# Reshaping a nanobody interface against a CopG-family protein

The target was a CopG-family ribbon-helix-helix protein from Acidobacteriaceae: MRVLPNTETRTLEDRLSRSKSRPARAYVAQARVTGPEQHELESAARRQGKALSEWARDVLLREARHSSGDAVFTELIATRMLMVNLLKPLALGEKVSPAWITEAMTMVRKEKHKAAQEVMQQYTQAAGKE

The starting binder was a 117-residue nanobody: QVQLQESGGGLVQAGGSLRLSCAASGSTGFLARMGWYRQAPGKQRELVAVIHFGRTKYADSVKGRFTISRDNAKNTVYLQMDSLRPEDTAVYYCNADDFYQLDDGYWGQGTQVTVSS

The two are predicted to dock like this:
Amino acid sequence: MRVLPNTETRTLEDRLSRSKSRPARAYVAQARVTGPEQHELESAARRQGKALSEWARDVLLREARHSSGDAVFTELIATRMLMVNLLKPLALGEKVSPAWITEAMTMVRKEKHKAAQEVMQQYTQAAGKE
Amino acid sequence: QVQLQESGGGLVQAGGSLRLSCAASGSTGFLARMGWYRQAPGKQRELVAVIHFGRTKYADSVKGRFTISRDNAKNTVYLQMDSLRPEDTAVYYCNADDFYQLDDGYWGQGTQVTVSS
Repeated sequence: MRVLPNTETRTLEDRLSRSKSRPARAYVAQARVTGPEQHELESAARRQGKALSEWARDVLLREARHSSGDAVFTELIATRMLMVNLLKPLALGEKVSPAWITEAMTMVRKEKHKAAQEVMQQYTQAAGKE
Repeated sequence: QVQLQESGGGLVQAGGSLRLSCAASGSTGFLARMGWYRQAPGKQRELVAVIHFGRTKYADSVKGRFTISRDNAKNTVYLQMDSLRPEDTAVYYCNADDFYQLDDGYWGQGTQVTVSS
């Protein structure tokens, strides 16, 4: 079975479908840098095991998305959320069971990213007023 | 800034029912803890019911007669009050706490519930 119209047709359709659905990297973002700057950037990319172009793309997109430090910040906000929700009932003399603590942790895990975005927006708005 | 708006209070005869609602509005995230307090003339404000995540707690005087519930999509908490007694007469206040701030929380303006004999 060397060449069948159905098999060839499906293969062609598969290639066209993948090409249509995959975004192309058709553009270049660039800046001129000095020799020492180039070496510094290359060293940073190597420390992460990345080619300079891939490292640069990741860094530029992270900066554009304001995602630098997001995981650390998110976990700090998650910790604060857990503390507030455990301390409030304890201060009011309410019983806090192990089952309820598990529920609190689940709800914090579910909501932490949204909460972190809201808190970060407060800092971004304050910085924009300078 | 969260604003809480109570509704559903009024005059009812003993043995009757009322349903209080409290809608939260403003720039809010998830309100992790919401509840109802009441204050009768000459008395201190007391907890009636609270819902915190999926757990509820009730004052002993209302257990079995009152039910707290919430609709997260509407940011609304409810208090179903059944088998009302004259002793339930009070101003009922809605309270809510942010998920991540340790503040005094937010309070509604209150709604009057009067239960006649």

The site was mostly helical. On the target, Met81, Asn85, Trp100 and Met107 lay among charged residues, including Arg80, Lys88, Glu103, Glu118 and, in a loop, Glu94. The nanobody reached it with all three binding loops, CDR1 to CDR3, and served as the first lead.

Residues are numbered sequentially along each chain, not by an antibody scheme. All structures and binding effects here were computed, not measured.

## 1. Positions 97 and 99

With tyrosine in place of both Asp97 and Phe99 in CDR3, predicted binding dropped. Tyr97 still touched the target's Lys88 but could not replace aspartate's salt bridge, and Tyr99 lost the packing against the target's Asn85, Met107 and Val108. Either loss could have mattered.

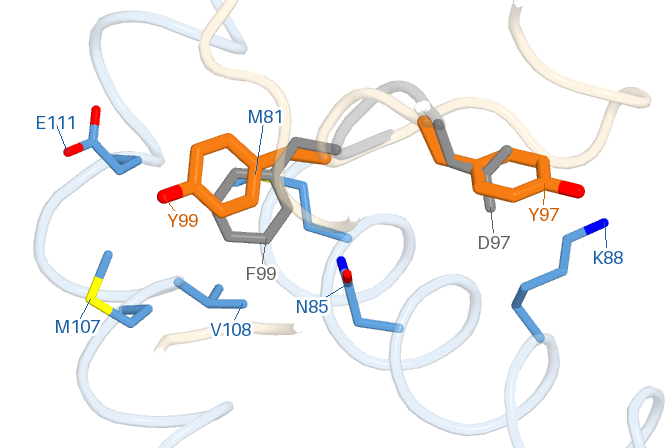
Tyrosines in place of Asp97 and Phe99 near the target's Lys88 and Met81, with old side chains gray, new ones orange and target residues blue. In every panel, a dashed line is a polar contact in that particular model; the text counts only contacts that most of the models share.

## 2. Positions 55 and 99

Relative to the current lead, tyrosine in place of Arg55 and serine in place of Phe99 made the predicted interaction stronger. In CDR2, position 55 shifted its contact from the target's Trp100 to Glu94. Ser99 gave up most of phenylalanine's packing but kept the backbone hydrogen bond to the target's Asn85, suggesting that a large ring was unnecessary there. Both changes were carried forward.

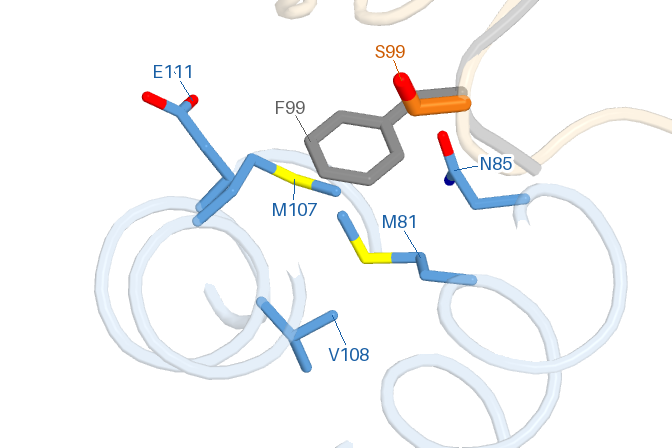
Serine in place of Phe99, with the target's Met81, Asn85 and Met107.

## 3. Position 53

The candidate with leucine in place of Phe53 was predicted to bind about as well as the current lead. Leucine missed the target's Asn85 but still packed against Trp100, Glu103, Ala104 and Met107, so an aliphatic side chain apparently served this patch too. The lead kept phenylalanine.

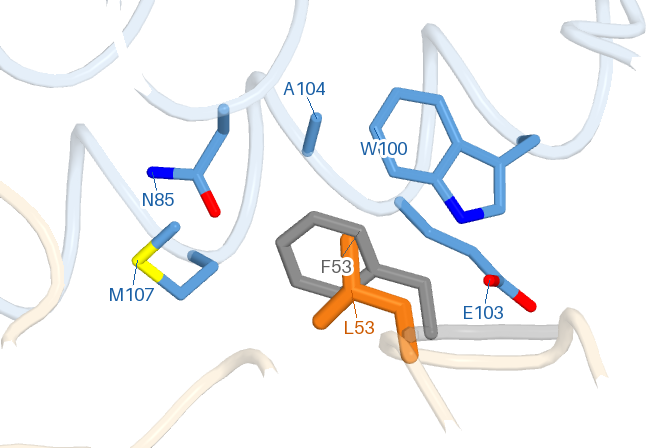
Leucine in place of Phe53, with the target's Trp100, Ala104 and Met107.

## 4. Positions 27 and 57

Given alanine in place of Ser27 and phenylalanine in place of Lys57, predicted binding fell sharply. The old residues had only grazed the target's Glu118 and Glu94, respectively. Ala27 made no steady contact, while Phe57 pressed against Glu94. Removing a positive charge beside that glutamate may have been costly, and the binder's Gly54 also lost its hydrogen bond to the target's Glu103.

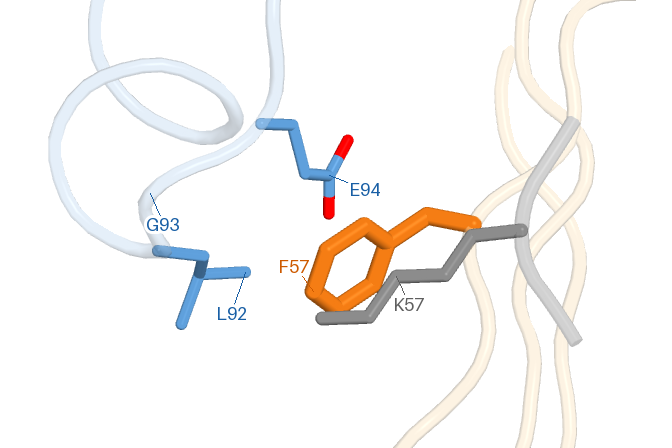
Phenylalanine in place of Lys57, with the target's Leu92, Gly93 and Glu94.

## 5. Positions 52 and 100

Asparagine in place of His52 and lysine in place of Tyr100 made the modelled interaction much weaker. Lys100 formed a salt bridge with the target's Glu118, where tyrosine had offered a hydrogen bond. Asn52, however, reached only the target's Trp100, whereas histidine had also bonded to Asn85 and packed against Pro89. The salt bridge apparently could not offset such losses.

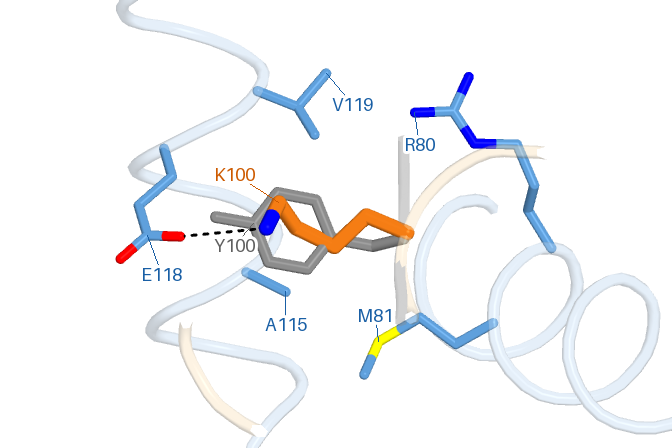
Lysine in place of Tyr100, with the target's Ala115, Glu118 and Val119.

## 6. Position 33

The candidate with tyrosine in place of Arg33 in CDR1 was predicted to be a far weaker binder, and it could not be placed reliably on the target. Arginine had formed a salt bridge with the target's Glu94 while lying against the like-charged Lys88. This single change suggested that the bridge was worth the nearby repulsion.

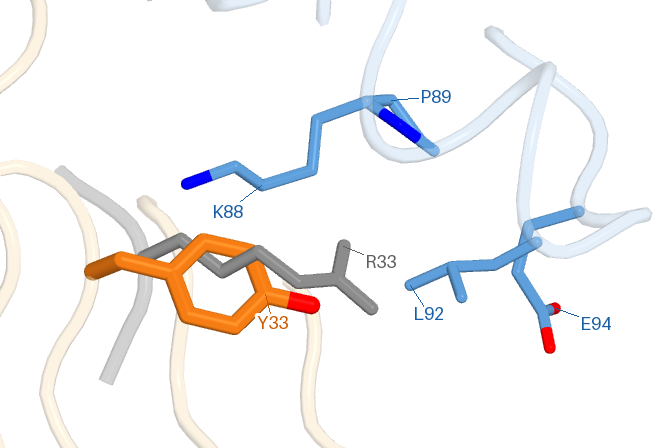
Tyrosine in place of Arg33, with the target's Lys88 and Glu94.

## 7. Positions 99 and 100

With histidine in place of Ser99 and lysine in place of Tyr100, predicted binding dropped steeply. The old pair had hydrogen-bonded to the target's Asn85, Arg80 and Glu118. The modelled arrangement was too uncertain to show what replaced those bonds or which change was responsible.

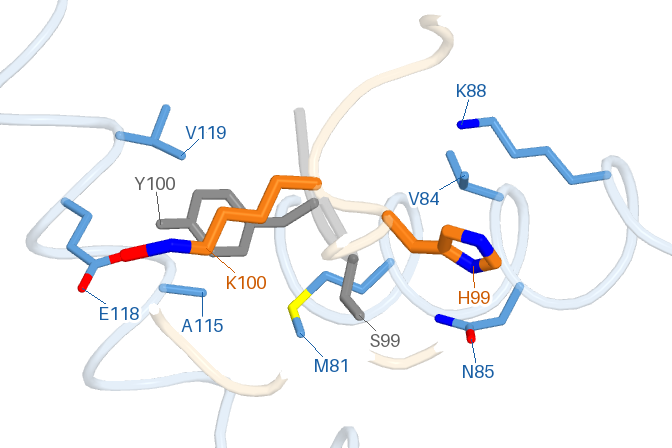
Histidine in place of Ser99 and lysine in place of Tyr100, with the target's Asn85 and Glu118.

## 8. Positions 32, 52 and 55

Glycine in place of Ala32, glutamine in place of His52 and arginine in place of Tyr55 weakened the predicted interaction. Position 32 stayed marginal, and Arg55 added a salt bridge to the target's Glu94. Gln52 bonded to the target's Asn85 and Trp100 but lacked histidine's packing against Asn85 and Pro89. Extra polar contacts perhaps could not replace the ring's fit.

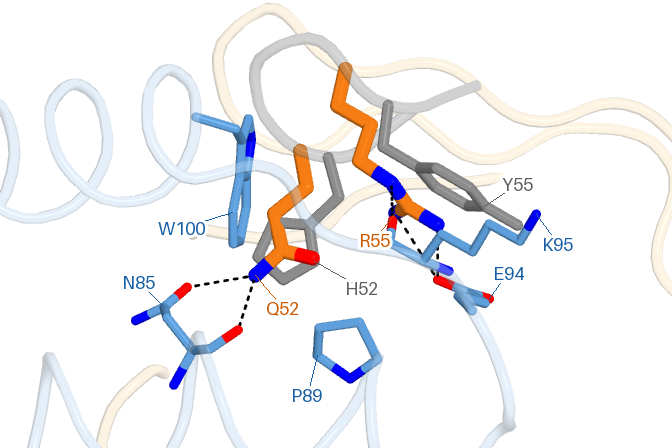
Glutamine in place of His52 and arginine in place of Tyr55, with the target's Asn85, Glu94 and Trp100.

## 9. Positions 30 and 55

The candidate with methionine in place of Phe30 and serine in place of Tyr55 was a much weaker predicted binder. Met30 kept contact with the target's Glu111 and traded Met107 for Met81 and Ala115. Ser55, possibly too short, lost tyrosine's packing against the target's Glu94 and only brushed Trp100.

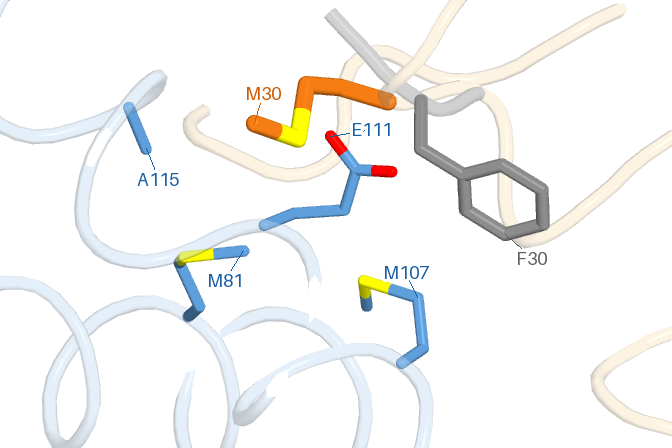
Methionine in place of Phe30, with the target's Met81, Met107, Glu111 and Ala115.

## 10. Position 100

Given arginine in place of Tyr100, predicted binding rose, and this candidate became the current lead. Arginine kept the backbone hydrogen bond to the target's Arg80 and the packing against Ala115, and it formed a salt bridge with Glu118. The binder's Phe30 also shifted toward the target's Met81, Lys114 and Ala115. Charge pairing probably helped, although lysine had made the same bridge in candidate 5 without rescuing it.

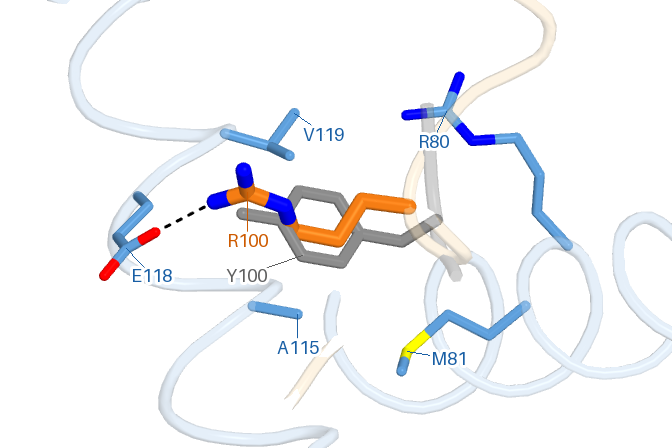
Arginine in place of Tyr100, with the target's Arg80, Ala115 and Glu118.

## 11. Positions 52, 54 and 99

Glutamine in place of His52, threonine in place of Gly54 and methionine in place of Ser99 made the computed interaction weaker. Gln52 again missed the target's Pro89. Thr54 reached the target's Ser97 and Ala99 but lost the backbone bond to Glu103. Met99 packed against the target's Asn85 and bonded to it through the backbone, without serine's side-chain bond. The three effects could not be separated.

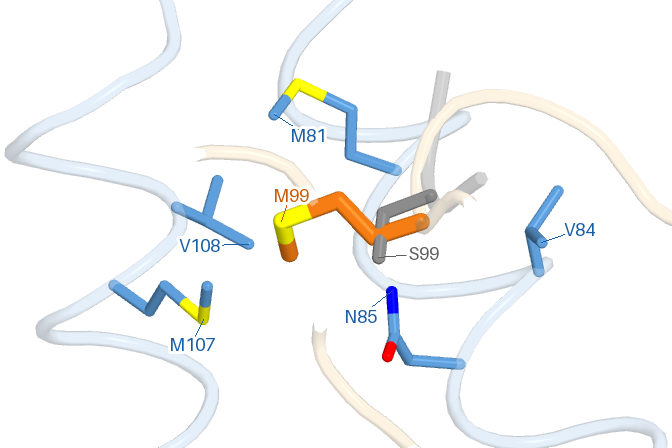
Methionine in place of Ser99, with the target's Met81, Asn85 and Met107.

## 12. Positions 32, 55 and 101

The candidate with tryptophan in place of Ala32, lysine in place of Tyr55 and serine in place of Gln101 was predicted to bind more weakly. Unlike alanine, Trp32 packed broadly across the target's Met81, Asn85, Met107, Val108 and Glu111, while position 101 remained peripheral. Lys55 left the target's Glu94 for Trp100, and the binder's Lys57 and Gly54 lost their bonds to Glu94 and Glu103. These CDR2 losses may have outweighed the added packing.

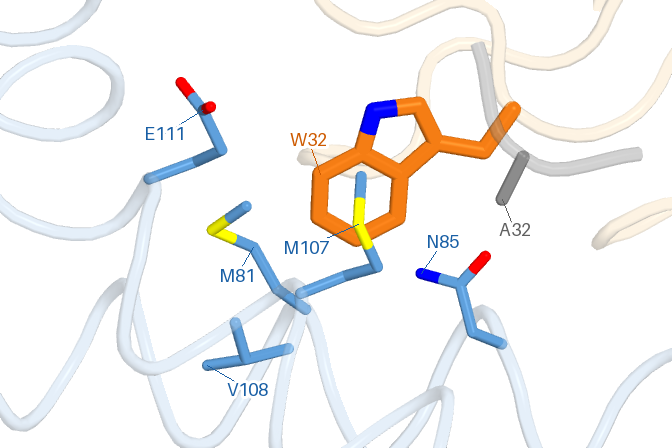
Tryptophan in place of Ala32, with the target's Met81, Met107 and Val108.

## 13. Positions 32 and 101

With tryptophan in place of Ala32 and serine in place of Gln101, predicted binding fell greatly. Ser101 made no steady contact. This time Trp32 lay against the target's Asn85, Lys88, Pro89 and Trp100, and the binder's His52 lost its hold on Asn85. The bulky ring appeared to compete with histidine for space.

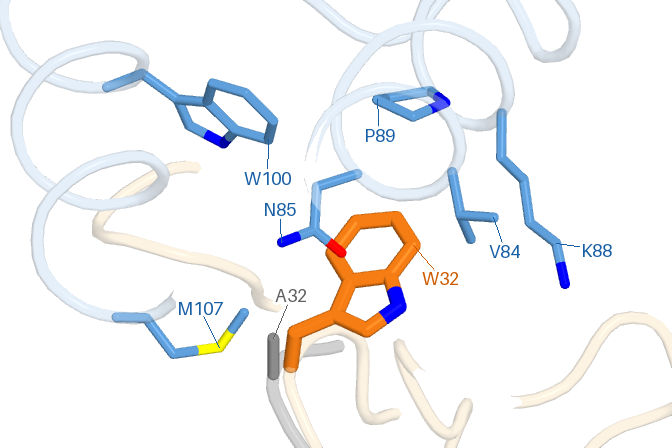
Tryptophan in place of Ala32, with the target's Asn85, Pro89 and Trp100.

## 14. Position 55

Relative to the current lead, lysine in place of Tyr55 weakened the predicted interaction. Despite its positive charge, lysine packed against the target's Trp100 instead of Glu94, and the binder's Gly54 lost its bond to Glu103. Tyrosine seemed to seat CDR2 better.

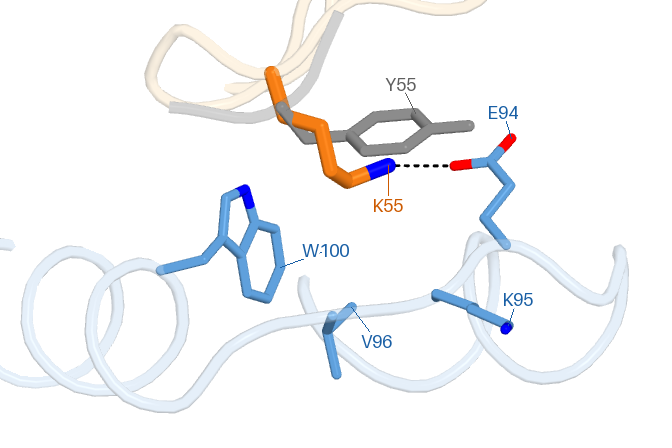
Lysine in place of Tyr55, with the target's Glu94 and Trp100.

## 15. Position 99

The candidate with methionine in place of Ser99 was a far weaker binder in the model. Methionine packed against the target's Met81, Asn85 and Met107 but lost serine's hydrogen bond to Asn85. The binder's His52 and Phe53 also lost contacts, suggesting that the longer side chain disturbed its neighbors.

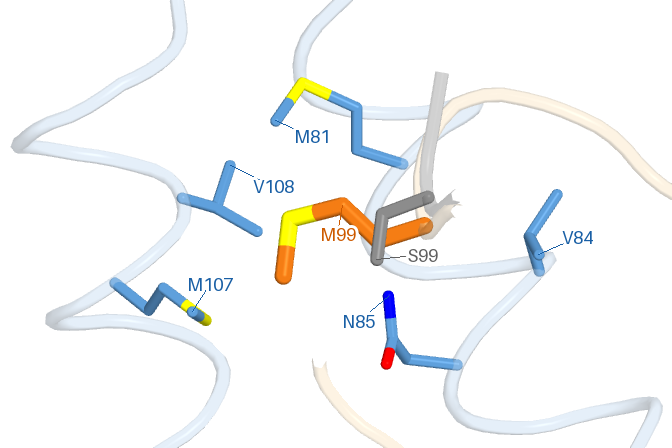
Methionine in place of Ser99, with the target's Met81, Val84 and Asn85.

## 16. Positions 30 and 98

Given tyrosine in place of Phe30 and glutamate in place of Asp98, predicted binding dropped sharply. Tyr30 left the target's Met81, Lys114 and Ala115 for Met107, keeping Glu111. Glu98 lost aspartate's faint contact with the target's Val84. These modest chemical changes may have shifted CDR3, since the binder's Arg100 lost its backbone bond to the target's Arg80.

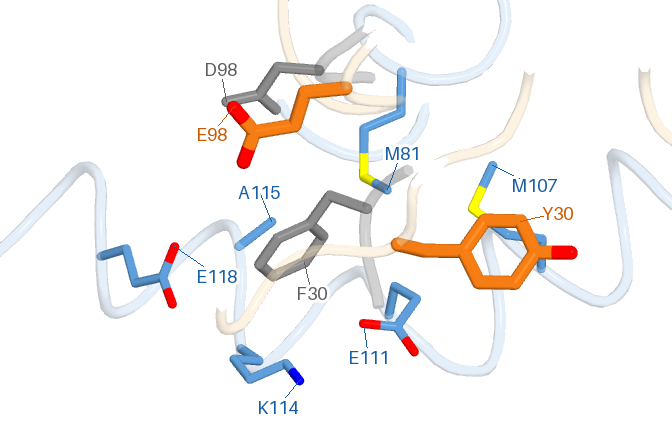
Tyrosine in place of Phe30 and glutamate in place of Asp98, with the target's Met81, Met107 and Glu111.

## 17. Positions 57 and 99

Methionine in place of Lys57 and threonine in place of Ser99 made the predicted interaction much weaker. Met57 merely packed against the target's Glu94, where lysine had formed a salt bridge. Thr99 touched the target's Asn85 and Met107 but, despite its hydroxyl, lost the hydrogen bond to Asn85. Both changes exchanged a polar bond for packing, probably a poor trade here.

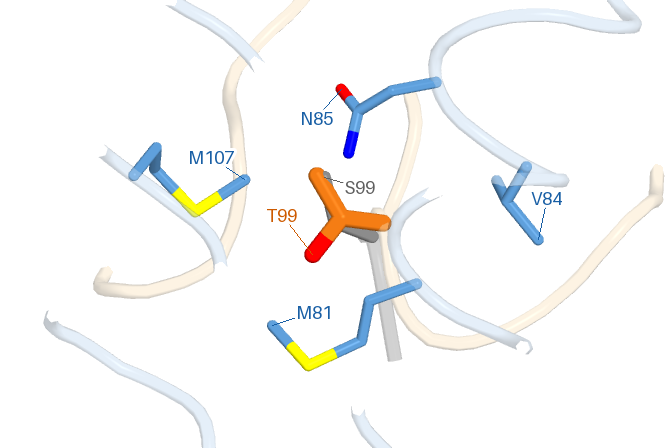
Threonine in place of Ser99, with the target's Asn85 and Met107.

## 18. Positions 30, 54 and 100

The candidate with serine in place of both Phe30 and Gly54, and asparagine in place of Arg100, was the stronger predicted binder and became the lead. Ser30 gave up nearly all of phenylalanine's packing. Ser54 kept the backbone bond to the target's Glu103 and added hydrogen bonds to Glu103 and the backbone of Trp100. Asn100 lost the salt bridge to the target's Glu118 but bonded to the backbone of Ala115, while the binder's Ser27 took up Glu118. The new hydrogen bonds plausibly outweighed the losses, though no change could be credited alone.

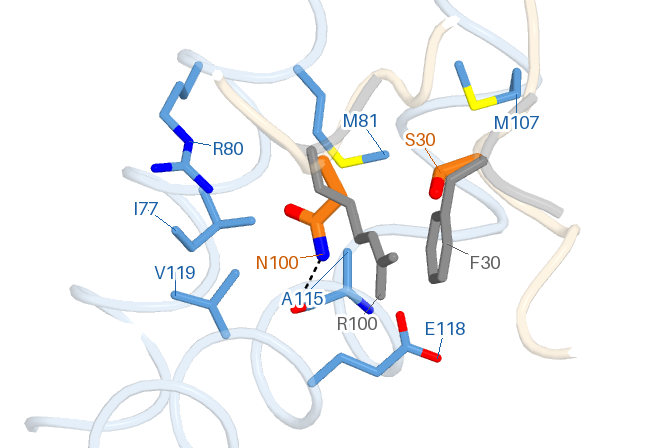
Asparagine in place of Arg100 and serine in place of Phe30, with the target's Arg80, Met81, Ala115 and Glu118.

## What the target wanted from a binder

Candidate 18 was the best overall, with a confidently modelled interface and far stronger predicted binding than the starting nanobody. It carried Ser30, Ser54, Tyr55, Ser99 and Asn100.

Its sequence was: QVQLQESGGGLVQAGGSLRLSCAASGSTGSLARMGWYRQAPGKQRELVAVIHFSYTKYADSVKGRFTISRDNAKNTVYLQMDSLRPEDTAVYYCNADDSNQLDDGYWGQGTQVTVSS

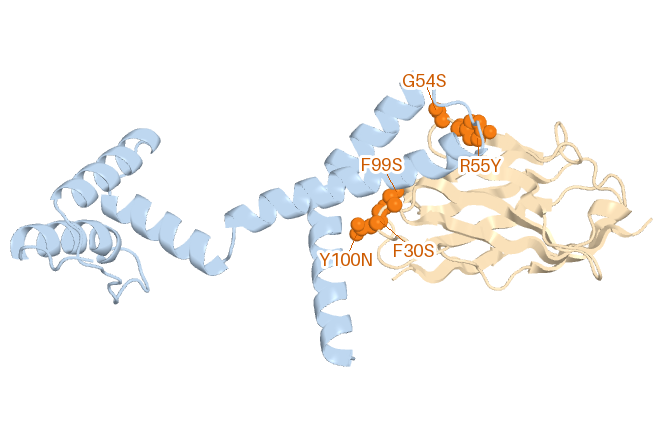
The final complex, with the target pale blue, the binder pale orange and side chains that differ from the start as orange spheres.

At the center, the predictions favored the binder's His52 spanning the target's Asn85, Pro89 and Trp100, beside a hydrophobic phenylalanine or leucine at position 53. Serine suited position 99, bonding to the target's Asn85, where methionine was strongly disfavored.

Around the target's Glu94, they favored the binder's positively charged Arg33 and Lys57 and aromatic Tyr55, with the evidence most direct for positions 33 and 55. The best design also paired its Asp97 with the target's Lys88 and its small, polar Ser54 with the target's Glu103. Position 100 did best with arginine or, alongside the new serines, asparagine, each keeping the backbone bond to the target's Arg80.

The predictions argued against neutralizing the binder's salt-bridging residues, replacing His52 or placing tryptophan at position 32, although these changes were mostly tested in combination. Large rings at binder positions 30 and 99 proved dispensable, and extra packing was generally not favored when it cost an existing hydrogen bond or salt bridge.